Side-chain replacements in a nanobody against an Otophysi protein

The target was the scavenger receptor cysteine-rich domain-containing group B-like protein from Otophysi, possibly a single domain of it.

Target sequence: MGVPKVKFMLNGKEKSVNEIFDALDETYGDKLPIGSRLKEFYDRKQMPGETIRSYAYDLQEKLSIIQSREPSRVPDPDGVLKEQLVLGLKDDSLRREMKMRVKAEKDLTFIQLMQEAIT

Starting nanobody, numbered sequentially along the chain: QVQLQESGGGLVQPGGSLRLSCSASGSTFGIPIMGWYRQALGKQRELVANITFGGRTKYIDSVKGRFTISRDNAKNMVYLQMNSLKPEDTAVYFCNAIQFFSGTTGKAIEYWGQGTQVTVSS

The predicted pose of the binder on its target:
Amino acid sequence: MGVPKVKFMLNGKEKSVNEIFDALDETYGDKLPIGSRLKEFYDRKQMPGETIRSYAYDLQEKLSIIQSREPSRVPDPDGVLKEQLVLGLKDDSLRREMKMRVKAEKDLTFIQLMQEAIT
Amino acid sequence: QVQLQESGGGLVQPGGSLRLSCSASGSTFGIPIMGWYRQALGKQRELVANITFGGRTKYIDSVKGRFTISRDNAKNMVYLQMNSLKPEDTAVYFCNAIQFFSGTTGKAIEYWGQGTQVTVSS
Repeated sequence: MGVPKVKFMLNGKEKSVNEIFDALDETYGDKLPIGSRLKEFYDRKQMPGETIRSYAYDLQEKLSIIQSREPSRVPDPDGVLKEQLVLGLKDDSLRREMKMRVKAEKDLTFIQLMQEAIT
Repeated sequence: QVQLQESGGGLVQPGGSLRLSCSASGSTFGIPIMGWYRQALGKQRELVANITFGGRTKYIDSVKGRFTISRDNAKNMVYLQMNSLKPEDTAVYFCNAIQFFSGTTGKAIEYWGQGTQVTVSS
């Protein structure tokens, strides 16, 4: 592994996503069973009036909690995030377009997909 | 580079109110999770509240019903309305932000402000 992208971390402290959400979950005392958390994640759809960014970030947070608790449940988290983002998009035309986009380019990241969906 | 700047601290009597503000600069697309921590003299820094980009909030038990966290995504601001203040709330309050790089398996950067003093005293 190469040196991390140090330039964009000058005034912040890098942490693993799992460390952050494990600490938050422990602090708040969240005790939901993992099956319930999986259901919440897969049932999540863009709400009326909700921006795509808000929806996407909520998906990312939800899956990160699951992954921090039982990583074997989410063996391809970036792929799972991308698929769920598309499935839950409110606009039918956009959803179909993004579905084709994800199928056409396997290297597209979740953040890139979110940004394309916003524009 | 995210930079956080707090304001709104001060001296207030028990039962009083203060509103803390934190501006975030250096993020074009907003910050997924922002929050407030506090550190009283001689104690460890503790979480007070956080808020997601979509507005979902969580609070520690000792501030529930008295403090309200909110954010203005267009201005990249987060606020902490503190009502019914008690001497036990005396602390330096720090703004916190978590920014993701990519995916849930990736890395994130945690950012901190310099803090603002809140003193609740007769």

All structures and effects on binding described here were computed, not measured.

The first variant combined F53->L in CDR2 with T104->I in CDR3. F53 had rested against target R53, S54 and Y57, while T104 had hydrogen-bonded to target Q67 and touched L81. The pair ranked lower than the start, which remained the incumbent. No reliable pose emerged, and losing either the aromatic ring or the hydroxyl could have been responsible.

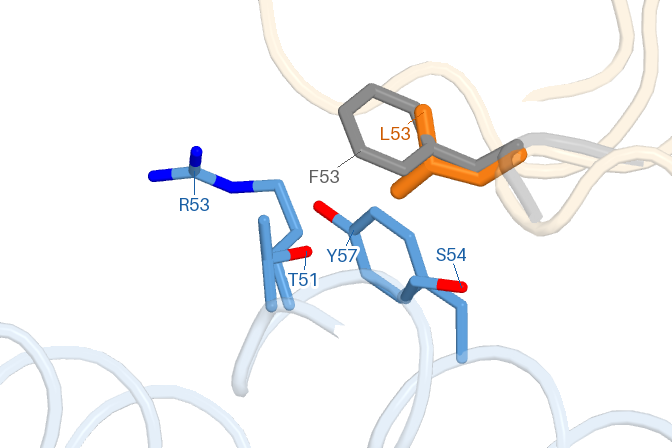
F53->L laid onto the earlier pose, with the old side chain gray, the new one orange, and target R53, S54 and Y57 blue. These views use one predicted model apiece and draw its polar contacts as dashes; the text counts only contacts that most of the models share.

I98->L altered a CDR3 residue that lay against target I20. Predicted binding was weaker, and isoleucine stayed. The complex could not be modelled with confidence, but since the two side chains are isomers, shape probably mattered more than size.

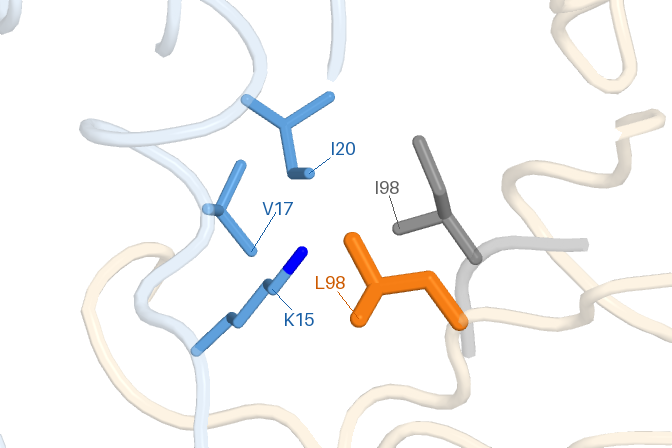
I98->L beside target K15, V17 and I20.

Next, G54->A and R56->Y in CDR2 came with F100->L and E110->K in CDR3. G54 had grazed target S54, and R56 had formed salt bridges with target D58 and E61, close to the like-charged K62. F100 had contacted target V17, F21 and Q60, while E110 had a backbone bond with target K13 and a salt bridge to K15. The set was inferior by the score and was dropped. Its pose was uncertain. Removing complementary charges was a plausible cost, though inseparable from the other changes.

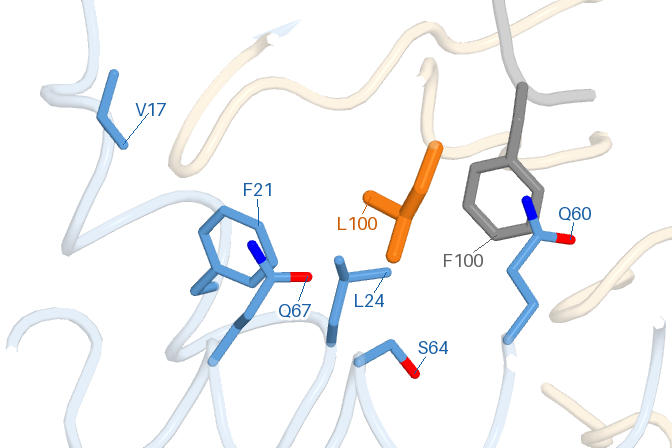
F100->L among target V17, F21, Q60 and S64.

G103->I added a side chain in CDR3 where glycine had only brushed target Q60 and D78. This variant ranked far higher and became the incumbent. I103 settled against target L63, S64, P77 and D78, suggesting a benefit from burying more nonpolar surface. Binder T104 also gained a backbone hydrogen bond to target Q67, while binder F29 lost its bond to target R53 and binder K107 its salt bridge to target E14.

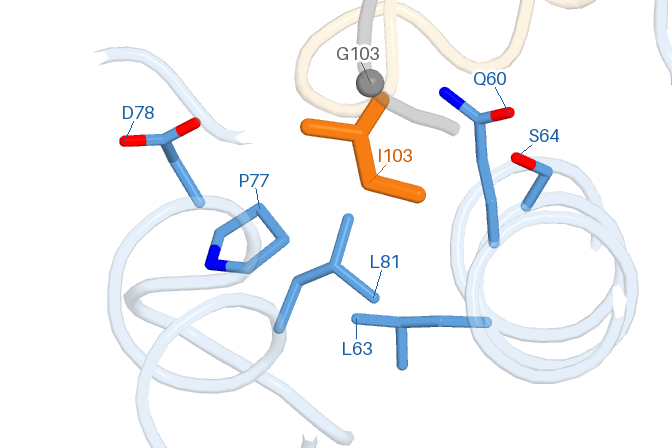
G103->I with target L63, S64, P77 and D78.

G106->S replaced a CDR3 glycine whose backbone had hydrogen-bonded to target V17 and S68. It was predicted to be very damaging and was not kept. With no dependable pose, the contacts offered no explanation.

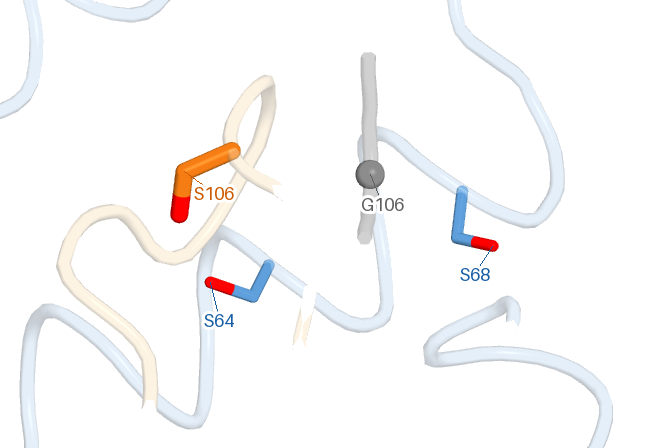
G106->S laid onto the earlier pose, near target S64 and S68.

G106->S was then combined with F29->E in CDR1, N50->T in CDR2 and the reversal I103->G. F29 had touched target I111 and Q115 and made a backbone hydrogen bond with Y57, and N50 had made one with target Y28. I103 and G106 held the contacts just described. The combination was superior by the score and became the incumbent.

T50 added a hydrogen bond and packing with target Y28, and S106 kept the backbone pairing with target V17, but E29 and G103 made only glancing contact. Binder F100 now reached target Y57 and I111 in place of E61 and S64, and binder S102 bonded to target T109. CDR3 had apparently rearranged, which might explain how it accepted serine and did without isoleucine. No single replacement could be credited.

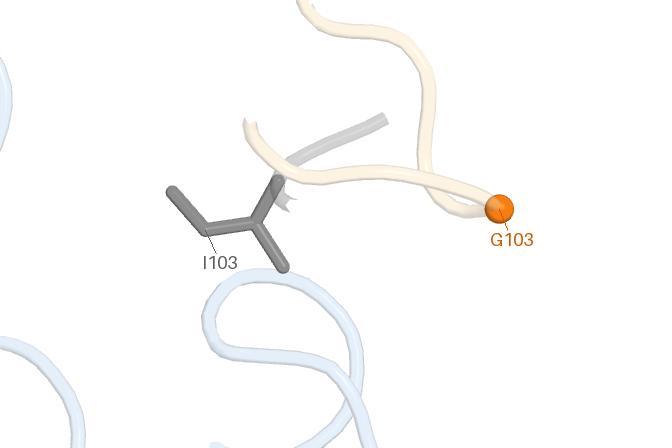
I103->G, with the old binder laid onto the new pose and no target residue near enough to draw.

I98->L was tried on this new background, where I98 still touched target I20. The variant ranked far lower and was discarded. Leucine also reached I20, but binder F100 left target I111, and binder S102 and T105 lost hydrogen bonds to target T109 and D78, respectively. Isoleucine's branching near the backbone may have supported the rest of the loop.

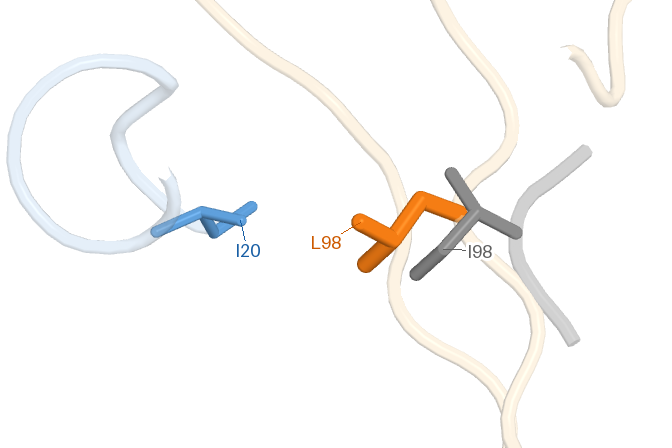
I98->L next to target I20.

P32->F in CDR1 was paired with F100->L. P32 had leaned on target Y57, and F100 on target V17, F21, Y57, Q60 and I111. Predicted binding weakened, so the incumbent stood. F32 reached target F21 as well as Y57, but L100 retained only target Y57 and Q60, and the same S102 and T105 hydrogen bonds disappeared. The losses in CDR3 probably outweighed any gain in CDR1.

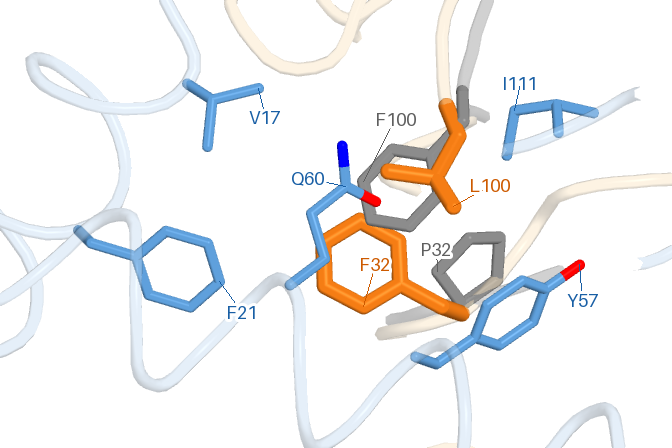
F100->L and P32->F with target V17, F21, Y57, Q60 and I111.

P32->A and I33->L changed neighbouring CDR1 residues that had touched target Y57 and F21, respectively. Together they were predicted to be advantageous, and both were carried forward. Each kept its partner, while binder E29 gained a hydrogen bond to target Y57. Binder F100 moved from target Y57 and I111 back to E61 and S64, and binder T50 lost its packing against target Y28. Removing proline's constraint may have let CDR1 settle differently, although neither replacement was tested alone.

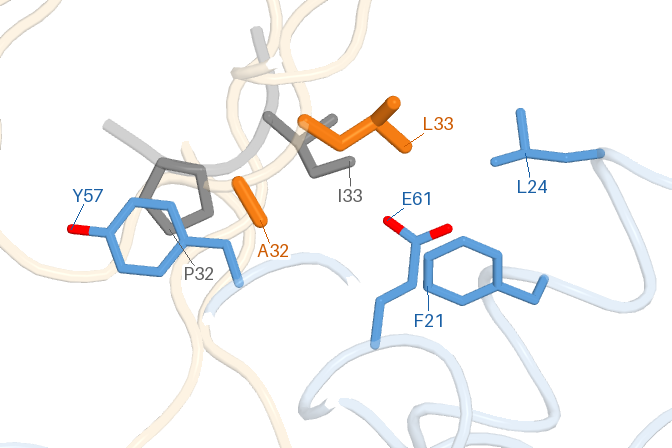
I33->L and P32->A with target F21, L24, Y57 and E61.

The next variant carried E29->F, T50->N, S102->L and S106->N. E29 had a salt bridge to target R53 and contacts with Y57 and I111, and T50 had hydrogen-bonded to target Y28. In CDR3, S102 had engaged target T109 and I111, and S106 target V17, Q67 and S68. The result was far inferior by the score and was set aside. No trustworthy pose was found. Lost polar contacts or crowding where the serines had been were possible causes.

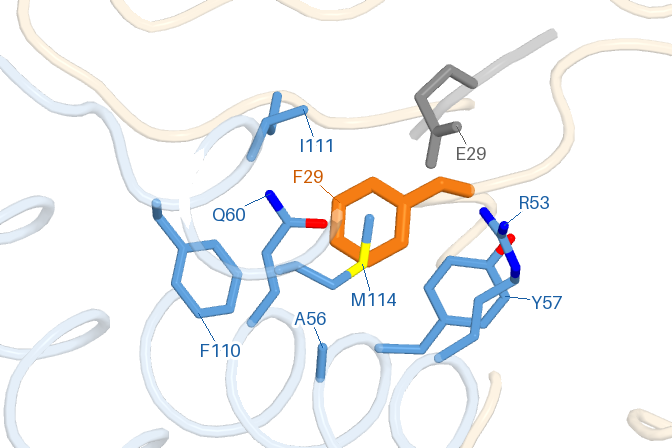
E29->F near target R53, Y57, I111 and M114.

G54->L enlarged a CDR2 residue that scarcely met target S54, and A108->G trimmed a CDR3 residue whose backbone paired with target K15. Predicted binding was much weaker, and neither was retained. The binder could not be placed reliably. Leucine might have strained the CDR2 turn, or glycine might have loosened the paired strand.

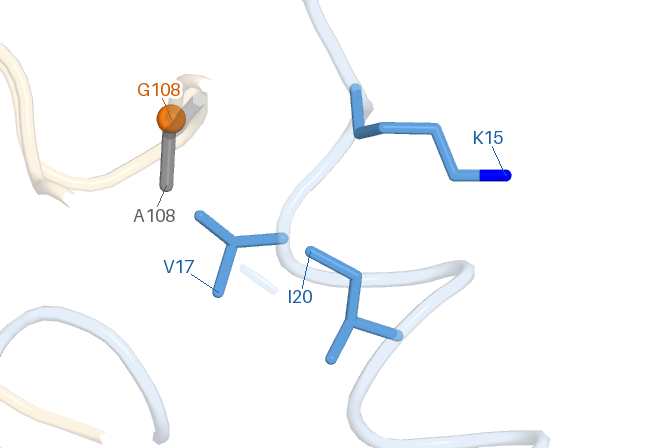
A108->G beside target K15, V17 and I20.

T50->F put an aromatic ring where threonine had hydrogen-bonded to target Y28. It ranked lower than the incumbent, so threonine stayed. The binder adopted a different pose, with F50 against target I20, A23 and L24. The ring was probably too bulky for the original arrangement, and its nonpolar contacts apparently did not compensate.

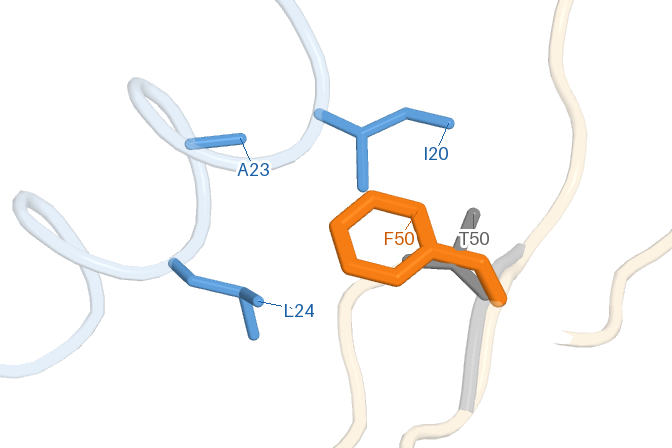
T50->F with target I20, A23 and L24, the old binder laid onto the new pose.

F53->H and F101->Y made two aromatic residues more polar. F53 had lain against target R53, S54 and Y57, while F101 in CDR3 had touched target E14 and made a backbone hydrogen bond with Q60. Predicted binding was stronger, and this variant became the incumbent. Those contacts survived, and new hydrogen bonds joined H53 to target S54 and Y101 to target E14. Adding polar groups while keeping flat rings likely helped, though the share of each was unknown.

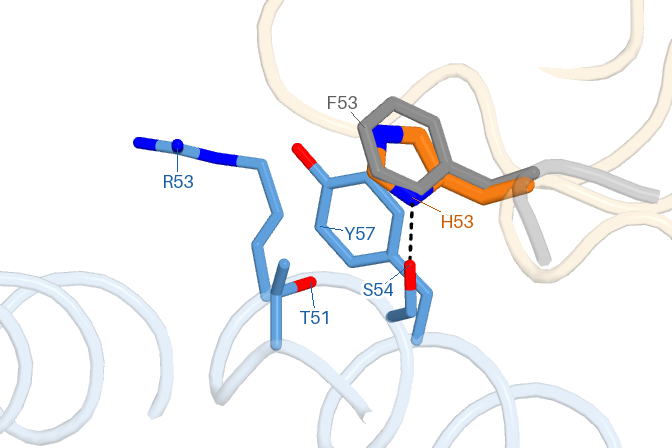
F53->H with target T51, R53, S54 and Y57.

E29->W replaced a glutamate that had a salt bridge to target R53, hydrogen bonds to target Y57 and Q115, and contact with target I111. The replacement was predicted to be damaging and was dropped. Tryptophan covered target R53, I111, M114 and Q115 without those polar bonds, and binder S102 lost touch with target I111. Charge pairing seemed to be worth more here than bulk.

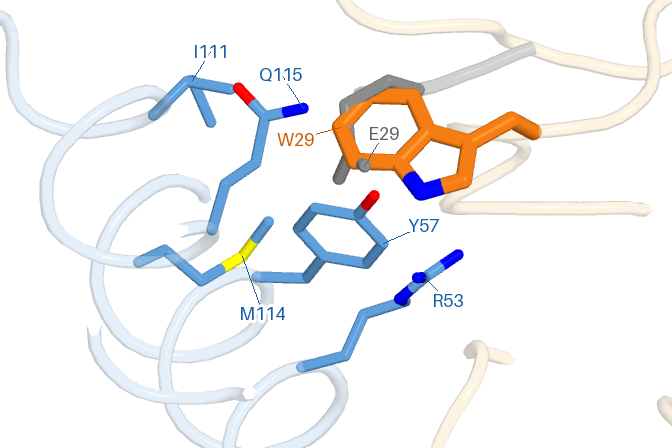
E29->W among target R53, Y57, I111, M114 and Q115.

E29->F, T50->N and H53->F restored starting residues, alongside I31->L in CDR1. E29 had held the bonds just described, T50 and H53 had bonded to target Y28 and S54, and I31 had only skimmed target Y57. The variant ranked far lower, leaving the incumbent in place. Its pose was unresolved, but disturbing several polar contacts at once was a reasonable suspect.

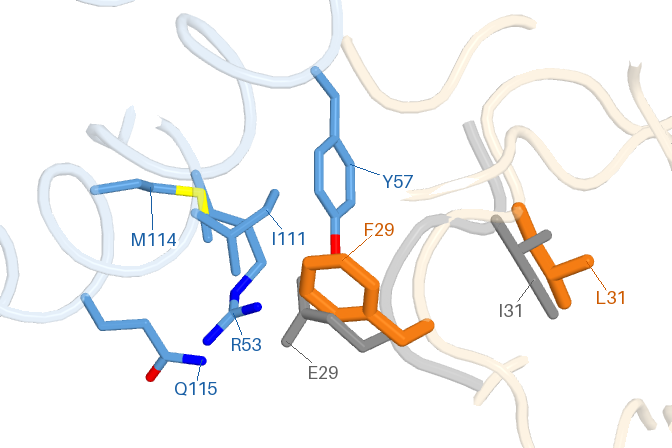
E29->F and I31->L near target R53, Y57, I111 and Q115.

T52->D in CDR2 accompanied F100->L. T52 had made marginal contact with target E61, and F100 had sat among target V17, F21, Q60, E61 and S64. The pair was predicted to be severely damaging and was rejected. No credible pose was available. Aspartate may have been repelled by target E61, and leucine may have underfilled the phenylalanine site.

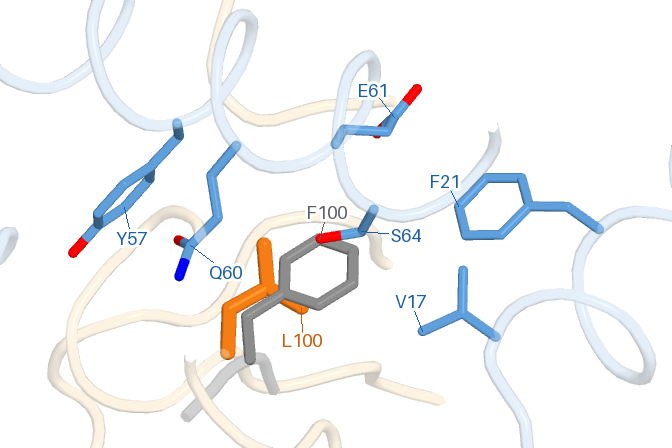
F100->L laid onto the earlier pose, with target V17, F21, Q60, E61 and S64.

S102->V changed a CDR3 serine resting on target I111. Valine was inferior by the score, and serine was kept. The new side chain touched the same residue, so the contacts did not explain the difference.

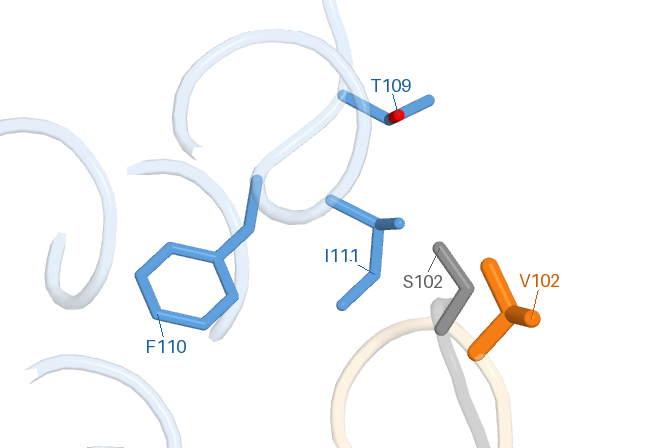
S102->V beside target T109, F110 and I111.

F100->D placed a carboxylate where the ring had met target V17, F21, Q60, E61 and S64. Predicted binding was far weaker, and the incumbent held. D100 only grazed target Q60 and I111, and the pose shifted. Binder E29 and L33 picked up contacts, but binder A32 left target Y57 and framework L47 left target T27 and Y28. A short acid probably suited neither the nonpolar patch nor the nearby target E61.

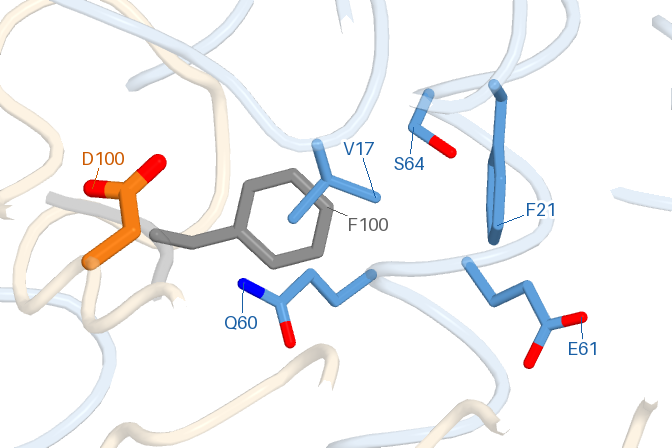
F100->D with target V17, F21, Q60, E61 and S64.

The best design overall carried F29->E, P32->A, I33->L, N50->T, F53->H, F101->Y and G106->S. It ranked far higher than the start, and its interface was predicted with confidence.

Final sequence: QVQLQESGGGLVQPGGSLRLSCSASGSTEGIALMGWYRQALGKQRELVATITHGGRTKYIDSVKGRFTISRDNAKNMVYLQMNSLKPEDTAVYFCNAIQFYSGTTSKAIEYWGQGTQVTVSS

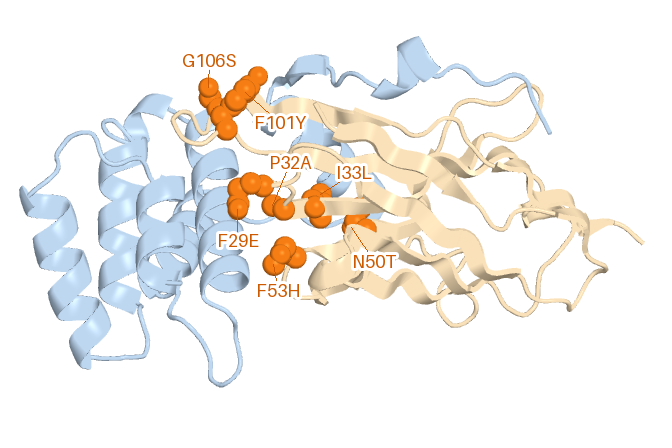
The whole final complex, with the target pale blue, the binder pale orange and side chains that differ from the start as orange spheres.

The predictions favored a nonpolar centre, with binder F100 against target V17 and F21, I98 against target I20, and L33 against target F21. Around it they favored polar partners: glutamate at 29 for target R53, Y57 and Q115, a compact threonine at 50 for target Y28, and hydrogen-bonding rings at 53 and 101 for target S54 and E14. These polar residues all arrived in combinations, as did the small alanine at 32. The final model also retained framework L47 against target L24, T27 and Y28, CDR3 backbone pairing with target K13, K15 and V17, and salt bridges from binder R56 to target D58 and E61, K58 to target D30, and E110 to target K15.

Single replacements argued against leucine at 98, aspartate at 100, phenylalanine at 50, tryptophan at 29 and valine at 102, and every combination containing leucine at 100 ranked lower. Isoleucine at 103 and serine at 106 appeared to depend on their surroundings, so the predictions favored judging those positions together with the rest of the binder.